The binder covers an exposed strand, and the side chains around it, on a YEATS domain-containing protein from Euplotes harpa. In the starting model, the binder's third strand pairs with this target strand through backbone hydrogen bonds, while its second helix lies over neighboring nonpolar and charged residues. All structures and binding effects here are computed, and experiments might show otherwise.

Target sequence: MKAKSKEENTVTLRITCGNLHKATYPNVKDLSPVQEKTKFTWIAFVDCGLSRKESEALIQKVVFEFNSSYENPIRTVSKHPFKVFEKGSEPFEVSIIIHWRARLKMKALTLKHTLSFVNHENCSVHLLKIKRAYLSDPEIKQTTEKVINKSRFKLR

Starting minibinder, 93 residues: MTEEEFDKLPDDVQDILDDVLSALKLEDSYDELKSFYDEEALAQVAEAYEENGKEDTVNFRLPGGRYVRFELTPELVSASVLDDGEPPENFIN

Structure prediction before any mutation:
């Protein structure tokens, strides 16, 4: 027996979340007070390294919670790509809530991400351990096999 | 830490570190990360991953005032690159 019993019971899903940004007004030397409030255009995202069909086989929706300064600060994205586009000027903590498809019988996962405008891309990686029994539905067999293969390959 | 010392870590820990560093676009900083952190810091990550029920936060300093933060729970291993501003309480350096 070469494999550890841990690999027989769980698999790992890799989840990347974070933000991208760019200057909203890249060619303006002195921004007006109104422009200063939206000087960054940014994207918050969640990505599992899977195709649209594969991602939607696992994820029902992603909820992004922004701070109260945003109108309608609770944003729900129910289709891949799980992204929200916005503008702003101040960093804050984004709550990202991943709701899984009901067939997975898994609690929603809450991730915290600090929005940043220092680097073009600012992200975090989350390795979620999932019980193999939760992935037994034959309708998602291809997605399950891809997740299992990624969690087991080391030579790459 | 040298490449030989990294290669002695459990395979599961090496896979986590490789995946995290690749995903955070720290591939160019991989050797720098190993040179900043001593063997005890990386062993702490390995032990936290292998211990059932342990929760831990480990931070690795990067050049330019950035750091990598690992947050470890039985169900979730999280890593992020954070900008310098407020140092974490359990910083390893």
């Amino acid at each position: 027996m070469k494999a550890k019993s841990k690999e027989e019971n769980t698999v790992t899903l890799r989840i990347t979340c974070g933000n991208l940004h760019k200057a909203t007004y890249p060619n303006v030397k002195d921004l007006s007070p109104v422009q200063e409030k939206t000087k960054f255009t940014w994207i918050a995202f969640v990505d599992c390294g899977l195709s649209r069909k594969e991602s939607e086989a696992l994820i029902q929706k992603v909820v992004f919670e922004f701070n109260s300064s945003y109108e309608n600060p609770i944003r729900t994205v129910s289709k891949h790509p799980f992204k929200v586009f916005e503008k702003g000027s101040e960093p804050f903590e984004v709550s990202i809530i991943i709701h899984w498809r009901a067939r997975l019988k898994m609690k929603a996962l809450t991730l915290k991400h600090t929005l940043s405008f220092v680097n073009h891309e600012n992200c975090s990686v989350h390795l979620l351990k999932i019980k193999r029994a939760y992935l037994s539905d034959p309708e998602i067999k291809q997605t399950t096999e891809k997740v299992i293969n990624k969690s087991r390959f080391k030579l790459r | 830490m040298t490449e030989e010392e990294f290669d002695k870590l459990p395979d599961d820990v090496q896979d986590i570190l490789d995946d995290v560093l690749s995903a955070l676009k720290l591939e160019d900083s991989y050797d720098e990360l190993k040179s900043f952190y001593d063997e005890e810091a990386l062993a702490q990550v390995a032990e936290a991953y292998e211990e059932n029920g342990k929760e831990d936060t480990v931070n690795f300093r990067l050049p330019g005032g950035r750091y990598v933060r690992f947050e470890l729970t039985p169900e979730l291993v999280s890593a992020s690159v954070l900008d310098d501003g407020e140092p974490p309480e359990n910083f390893i350096n």

Every change is made in the binder. Each design is built on and compared with the reference, the best design so far, which is initially the starting sequence.

## Design 1: Ser78 to Tyr, Ala79 to Tyr

In the third strand, Ser78 rests against target His126 and hydrogen-bonds to it, while Ala79 pairs with the backbone of target Val125. Two tyrosines here are expected to hurt binding. The binder cannot be placed reliably, perhaps because the rings crowd the paired strands.

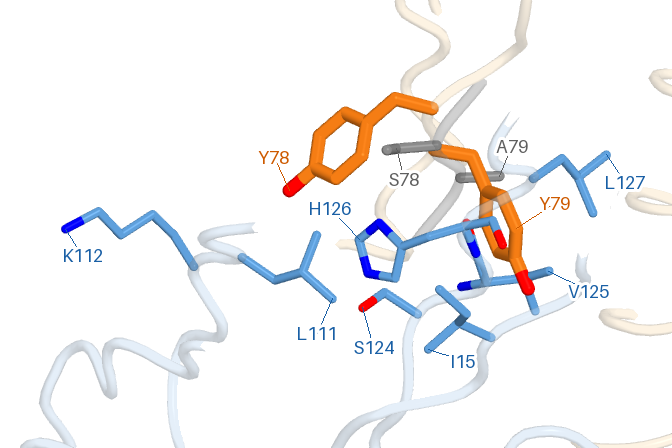
Ser78 to Tyr and Ala79 to Tyr are overlaid on the reference pose, with old side chains gray, new ones orange and target residues, including Val125 and His126, blue. The close-ups each come from a single predicted structure, whose polar contacts are dashed; the description keeps to bonds found in a majority of the models.

## Design 2: Arg66 to Glu, Ser78 to Ala

Arg66, in the second strand, grazes target Asn119, and Ser78 hydrogen-bonds to target His126. The pair of changes is expected to hurt, and the binding position becomes uncertain. Loss of the serine hydroxyl is a plausible cause, but the charge reversal may also contribute.

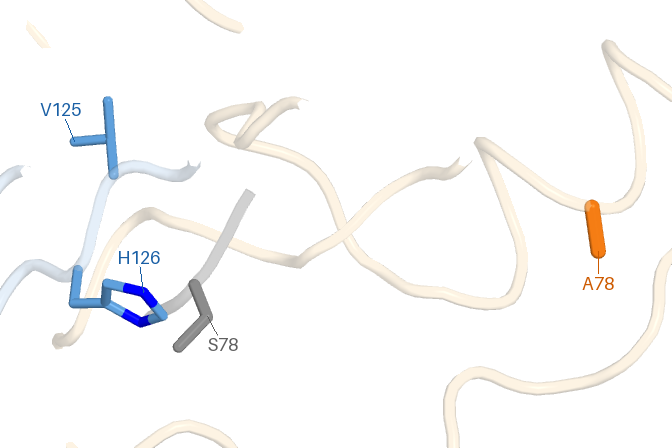
Ser78 to Ala is overlaid on the reference pose beside target Val125 and His126.

## Design 3: Leu76 to Phe, Asp83 to His

Leu76, in the third strand, sits against target His126 and Leu128, while loop residue Asp83 just reaches target Asn119. Together the changes are expected to hurt. No dependable complex emerges. A rigid ring may fit the leucine's space poorly, although the histidine's effect cannot be separated.

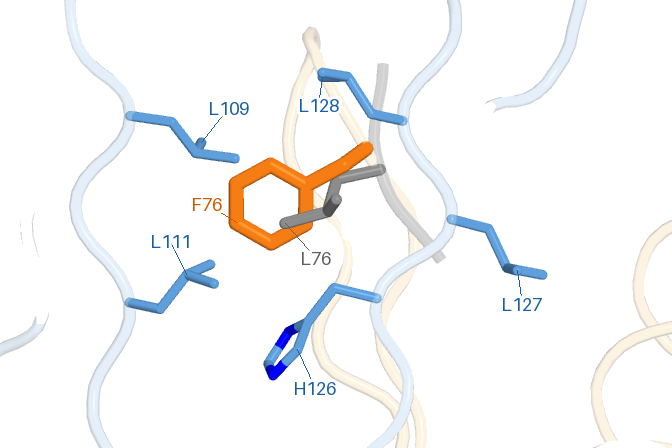
Leu76 to Phe is shown with target Leu109, His126 and Leu128.

## Design 4: Lys25 to Thr, Ser80 to Leu

Lys25, in the second helix, forms a salt bridge with target Glu121, and Ser80, in the third strand, lies against target Ser124. This combination is expected to hurt and leaves the binder's placement unresolved. Either the lost charge or the bulkier strand residue could be responsible.

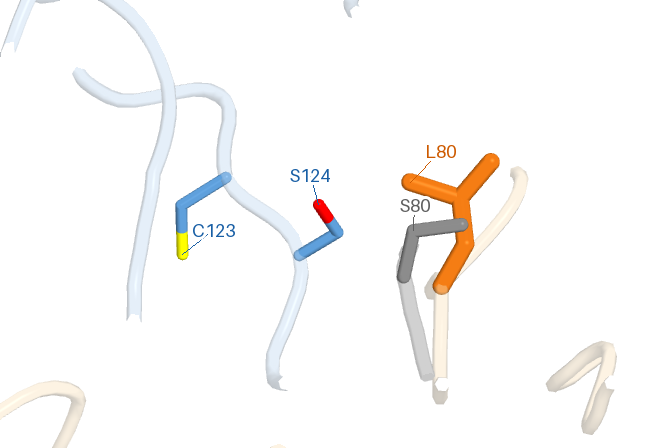
Ser80 to Leu is shown beside target Cys123 and Ser124.

## Design 5: Glu27 to Met

Glu27, in the loop after the second helix, has no consistent contact with the target. Methionine is expected to help greatly, and this design becomes the reference.

Met27 itself only brushes target Cys123 and Val125, but the binder shifts. Its Asp19 gains a salt bridge with target Lys129, its Lys25 meets target Leu155, and its Leu26 settles against target Val125. Binder Asp15 and Tyr49 lose their packing against target Lys154 and Lys129, respectively. Replacing a carboxylate, which is costly to take out of water, probably lets this region sit more comfortably against nonpolar target surface.

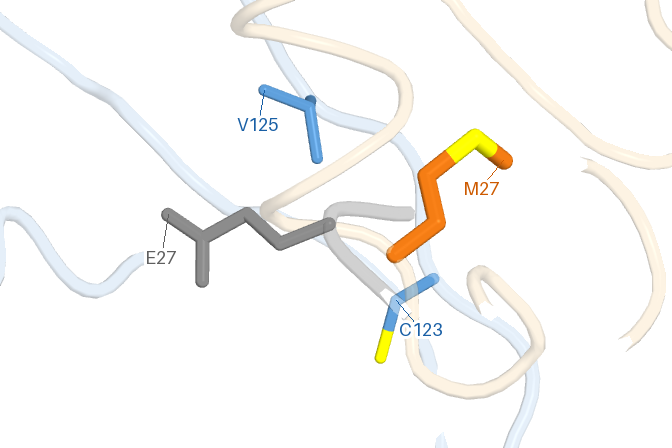
Glu27 to Met is shown near target Cys123 and Val125, with the earlier binder overlaid on the new pose.

## Design 6: Pro74 to Tyr

Pro74, in the loop leading into the third strand, lightly touches target Lys129. Tyrosine is expected to hurt badly, and the model finds no reliable binding arrangement. Proline restricts the backbone, so it may matter mainly by shaping the entry to the pairing strand.

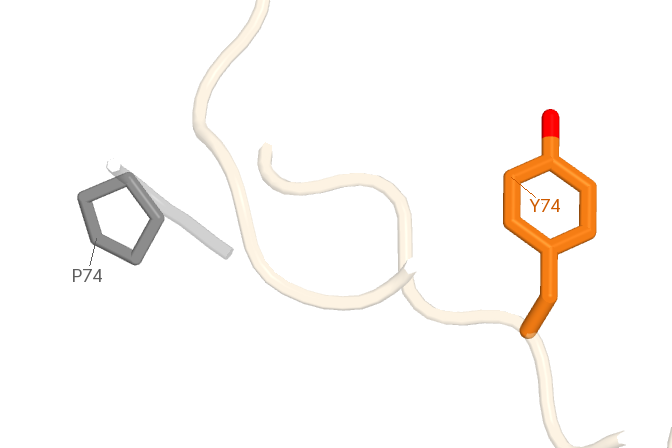
Pro74 to Tyr is overlaid on the reference pose, with no target residue near enough to draw.

## Design 7: Asp11 to Gln

Asp11, early in the second helix, makes marginal contact with target Lys4. The change is expected to hurt severely. Gln11 keeps the same faint contact, so the contacts do not explain the result. Aspartate might stabilize the start of the helix or attract the lysine from a distance.

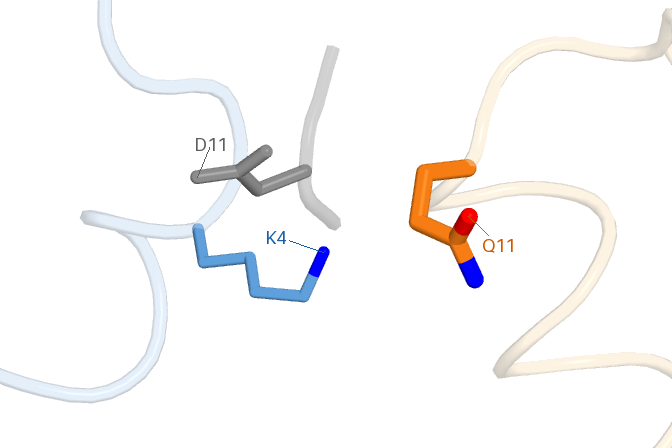
Asp11 to Gln is shown near target Lys4, with the earlier binder overlaid on the new pose.

## Design 8: Asp28 to Glu, Ala79 to Gly

Loop residue Asp28 lies near the like charge of target Glu121, and Ala79 pairs with target Val125. These changes are expected to hurt greatly, with no trustworthy pose remaining. Glutamate retains the negative charge, and glycine's flexibility may loosen the strand, but neither effect is isolated.

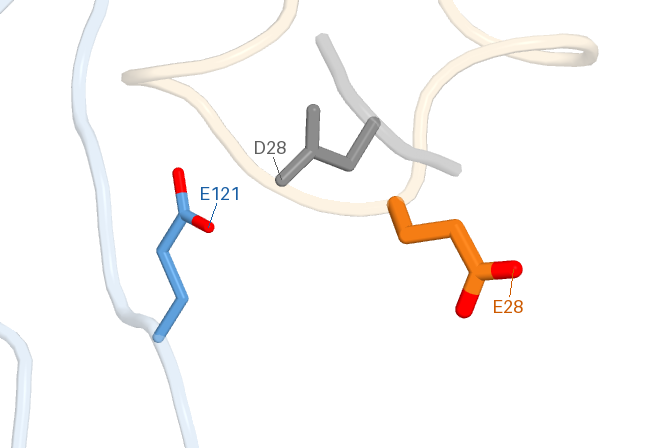
Asp28 to Glu is overlaid on the reference pose near target Glu121.

## Design 9: Phe6 to Met

Phe6, in the first helix, leans on target Arg156. Methionine is expected to make little difference, and the reference stays. Met6 has no persistent target contact, which suggests that the ring's contact contributes little.

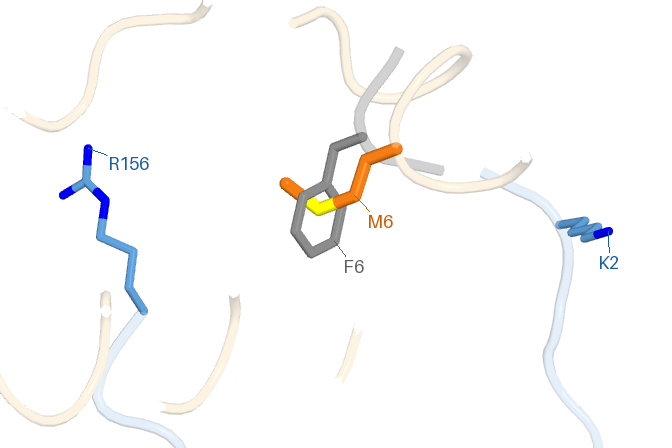
Phe6 to Met is shown with target Lys2 and Arg156.

## Design 10: Ala23 to Arg

Ala23, in the second helix, just reaches target Val125 and Leu127. Arginine is expected to hurt sharply. The binder loses its defined position, probably because a long, charged side chain suits neither this nonpolar patch nor the target lysines nearby.

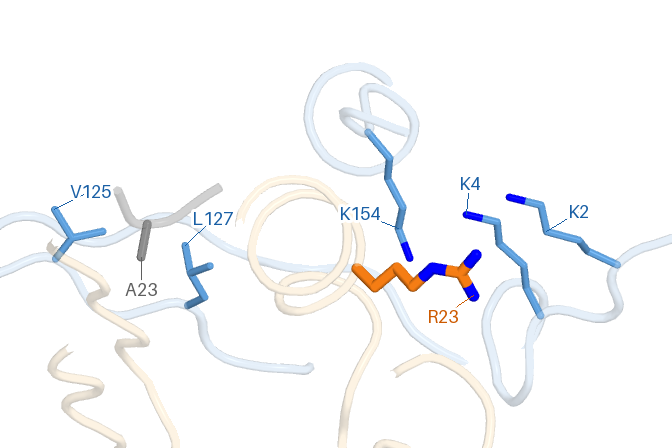
Ala23 to Arg is overlaid on the reference pose among target Lys2, Lys4, Val125, Leu127 and Lys154.

## Design 11: Ala23 to Leu, Glu75 to Asp

Ala23 skims target Val125 and Leu127, while loop residue Glu75 shares a backbone hydrogen bond with target Lys129. The two changes are expected to help, and both enter the reference.

Leu23 now nestles against both nonpolar residues, and Asp75 keeps the backbone bond. As the pose shifts, binder Asp28 leaves the like charge of target Glu121, and binder Leu76 loses its packing against target His126. Better filling of the nonpolar patch is the likely benefit, though Asp75 may share the credit.

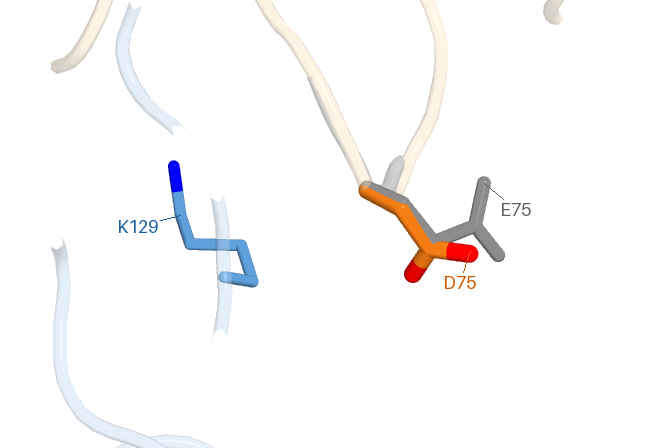
Glu75 to Asp is shown beside target Lys129.

## Design 12: Leu21 to Val, Leu23 to Ala

In the second helix, Leu21 grazes target Leu155, and Leu23 covers target Val125 and Leu127. Shortening both is expected to hurt. Val21 has no stable target contact, and Ala23 only brushes target Leu127. Binder Asp28 and Leu76 return to target Glu121 and His126, respectively. This reversal, with Asp75 still present, supports a role for Leu23, although Val21 may carry its own cost.

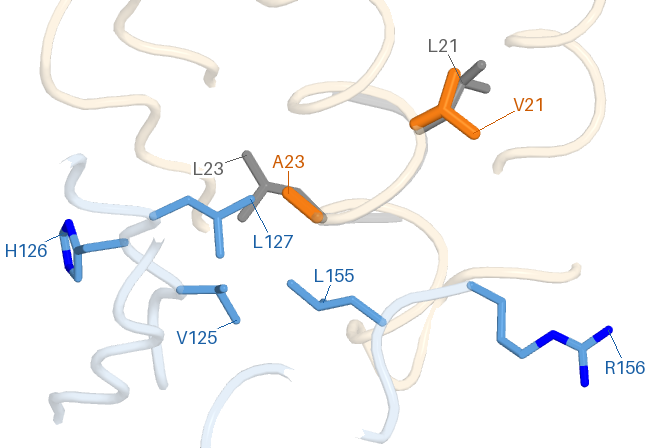
Leu23 to Ala and Leu21 to Val are shown with target Val125, Leu127 and Leu155.

## Design 13: Leu26 to Arg

Leu26, at the end of the second helix, rests against target Arg14. An arginine here is expected to hurt. The pose shifts, and the new side chain still lies against target Arg14, bringing positive charges together. Repulsion is the likely penalty.

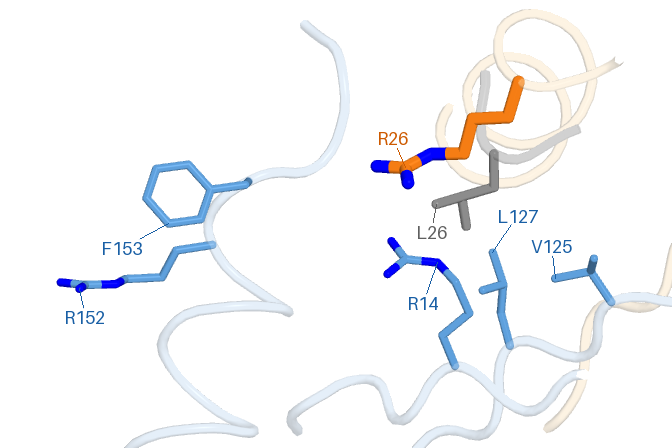
Leu26 to Arg is shown with target Arg14, Val125, Leu127 and Arg152.

## Design 14: Leu76 to Pro, Ala79 to Leu

Leu76 contacts target Leu128, and Ala79 bonds to the backbone of target Val125. Changing both strand residues is expected to hurt severely, and the complex is no longer well defined. Proline lacks an amide hydrogen and tends to disrupt strands, while leucine may be too large at position 79.

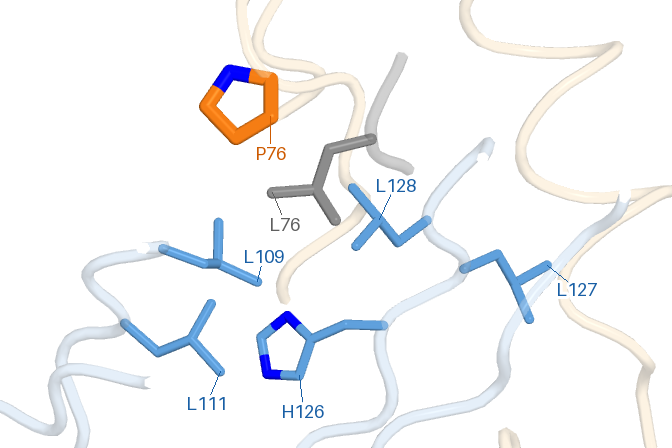
Leu76 to Pro is overlaid on the reference pose near target Leu109, His126 and Leu128.

## Design 15: Ser80 to Asn, Val81 to Gln

Further along the third strand, Ser80 lightly contacts target Cys123 and Ser124, and Val81 skims target Asn122 and Cys123. The two amides are expected to hurt greatly. Placement becomes unreliable, possibly because these residues favor a strand less than those they replace.

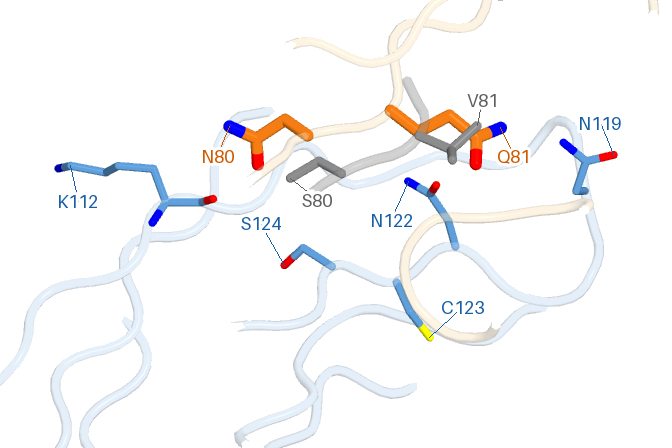
Ser80 to Asn and Val81 to Gln are overlaid on the reference pose near target Asn122, Cys123 and Ser124.

## Design 16: Asp15 to Glu, Leu24 to Phe

In the second helix, Asp15 faintly touches target Lys6, and Leu24 has no regular target partner. This pair is expected to help and is carried into the reference.

Glu15 lies against target Lys129 and forms a salt bridge with it, plausibly thanks to its longer reach. The pose shifts, bringing binder Met27 and Val81 against target Leu155 and binder Asp28 against target Lys154. Phe24 makes no consistent target contact, but it could contribute through the binder's internal packing.

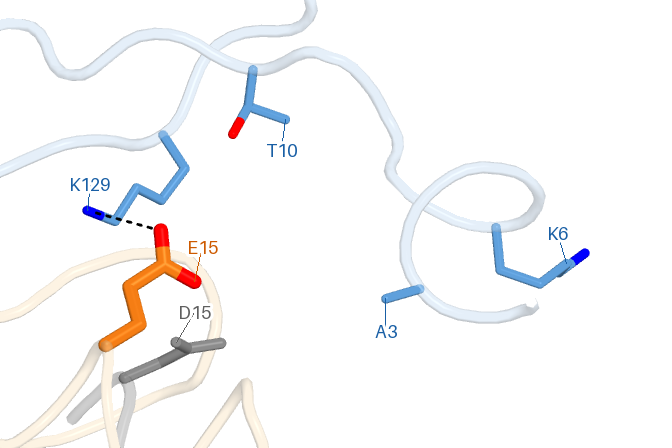
Asp15 to Glu is shown with target Lys6, Thr10 and Lys129.

## Design 17: Arg66 to Trp

In the current reference, Arg66 of the second strand grazes target Arg156. Tryptophan is expected to hurt badly and leaves the binding position in doubt. So slight a contact does not explain this. Since the design with glutamate here also fares worse, arginine may support the binder's own fold.

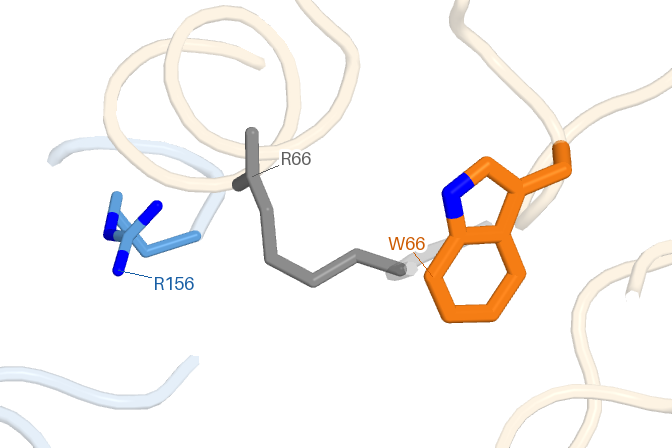
Arg66 to Trp is overlaid on the reference pose near target Arg156.

## Design 18: Leu23 to Ile, Ala79 to Val

Leu23 spans target Val125 and Leu127, and Ala79 pairs with target Val125. The changes are expected to hurt greatly. Val79 keeps the backbone bond, but Ile23 packs only against target Leu127. The pose shifts, and binder Leu26, Met27 and Asp28 lose their packing against target Val125, Leu155 and Lys154, respectively. Both new side chains branch close to the backbone, and either could disturb the fit around target Val125.

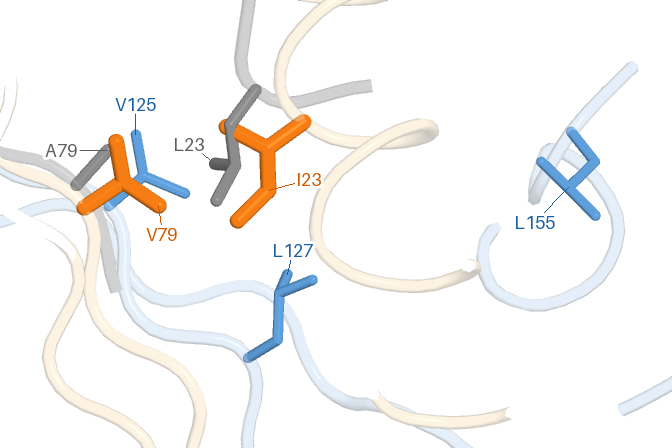
Leu23 to Ile and Ala79 to Val are shown with target Val125, Leu127 and Leu155.

## The resulting design and interface

Design 16 is the best overall, with a confidently modelled interface and far better predicted binding than the start. It carries Asp15 to Glu, Ala23 to Leu, Leu24 to Phe, Glu27 to Met and Glu75 to Asp.

Final sequence: MTEEEFDKLPDDVQEILDDVLSLFKLMDSYDELKSFYDEEALAQVAEAYEENGKEDTVNFRLPGGRYVRFELTPDLVSASVLDDGEPPENFIN

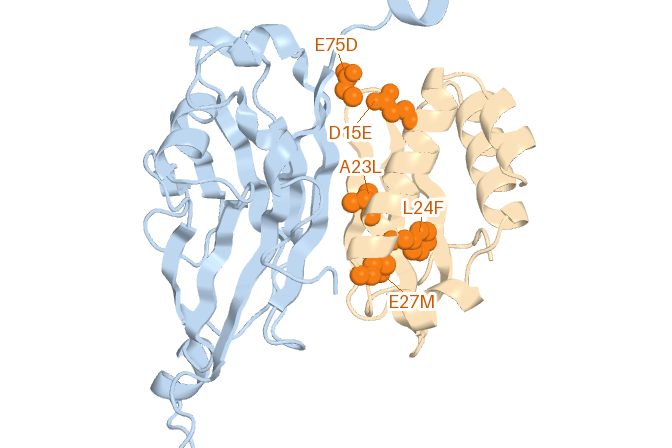
The final complex is shown with the target pale blue, the binder pale orange and side chains that differ from the start as orange spheres.

The predictions favor an intact pairing strand, with binder Asp75, Val77 and Ala79 bonded to the backbone of target Lys129, Leu127 and Val125. Along it, they favor leucine at 76 against target Leu109, His126 and Leu128, serine at 78 to hydrogen-bond with target His126, small residues at 79 and 80, and valine at 81 against target Leu155 and Arg156. These side-chain preferences all rest on paired changes.

On the second helix and the following loop, the predictions favor nonpolar side chains: leucine at 23 over target Val125 and Leu127, leucine at 26 against target Arg14 and Val125, and methionine at 27, the only change expected to help in isolation, against target Leu155. Acidic residues flank this patch, with binder Glu15 and Asp19 bridging to target Lys129 and binder Asp28 to target Lys154.

The predictions argue against arginine at binder positions 23 and 26, against proline, glycine or added bulk in the pairing strand, and against assuming that binder residues with little target contact, such as Asp11, Arg66 and Pro74, are free to change.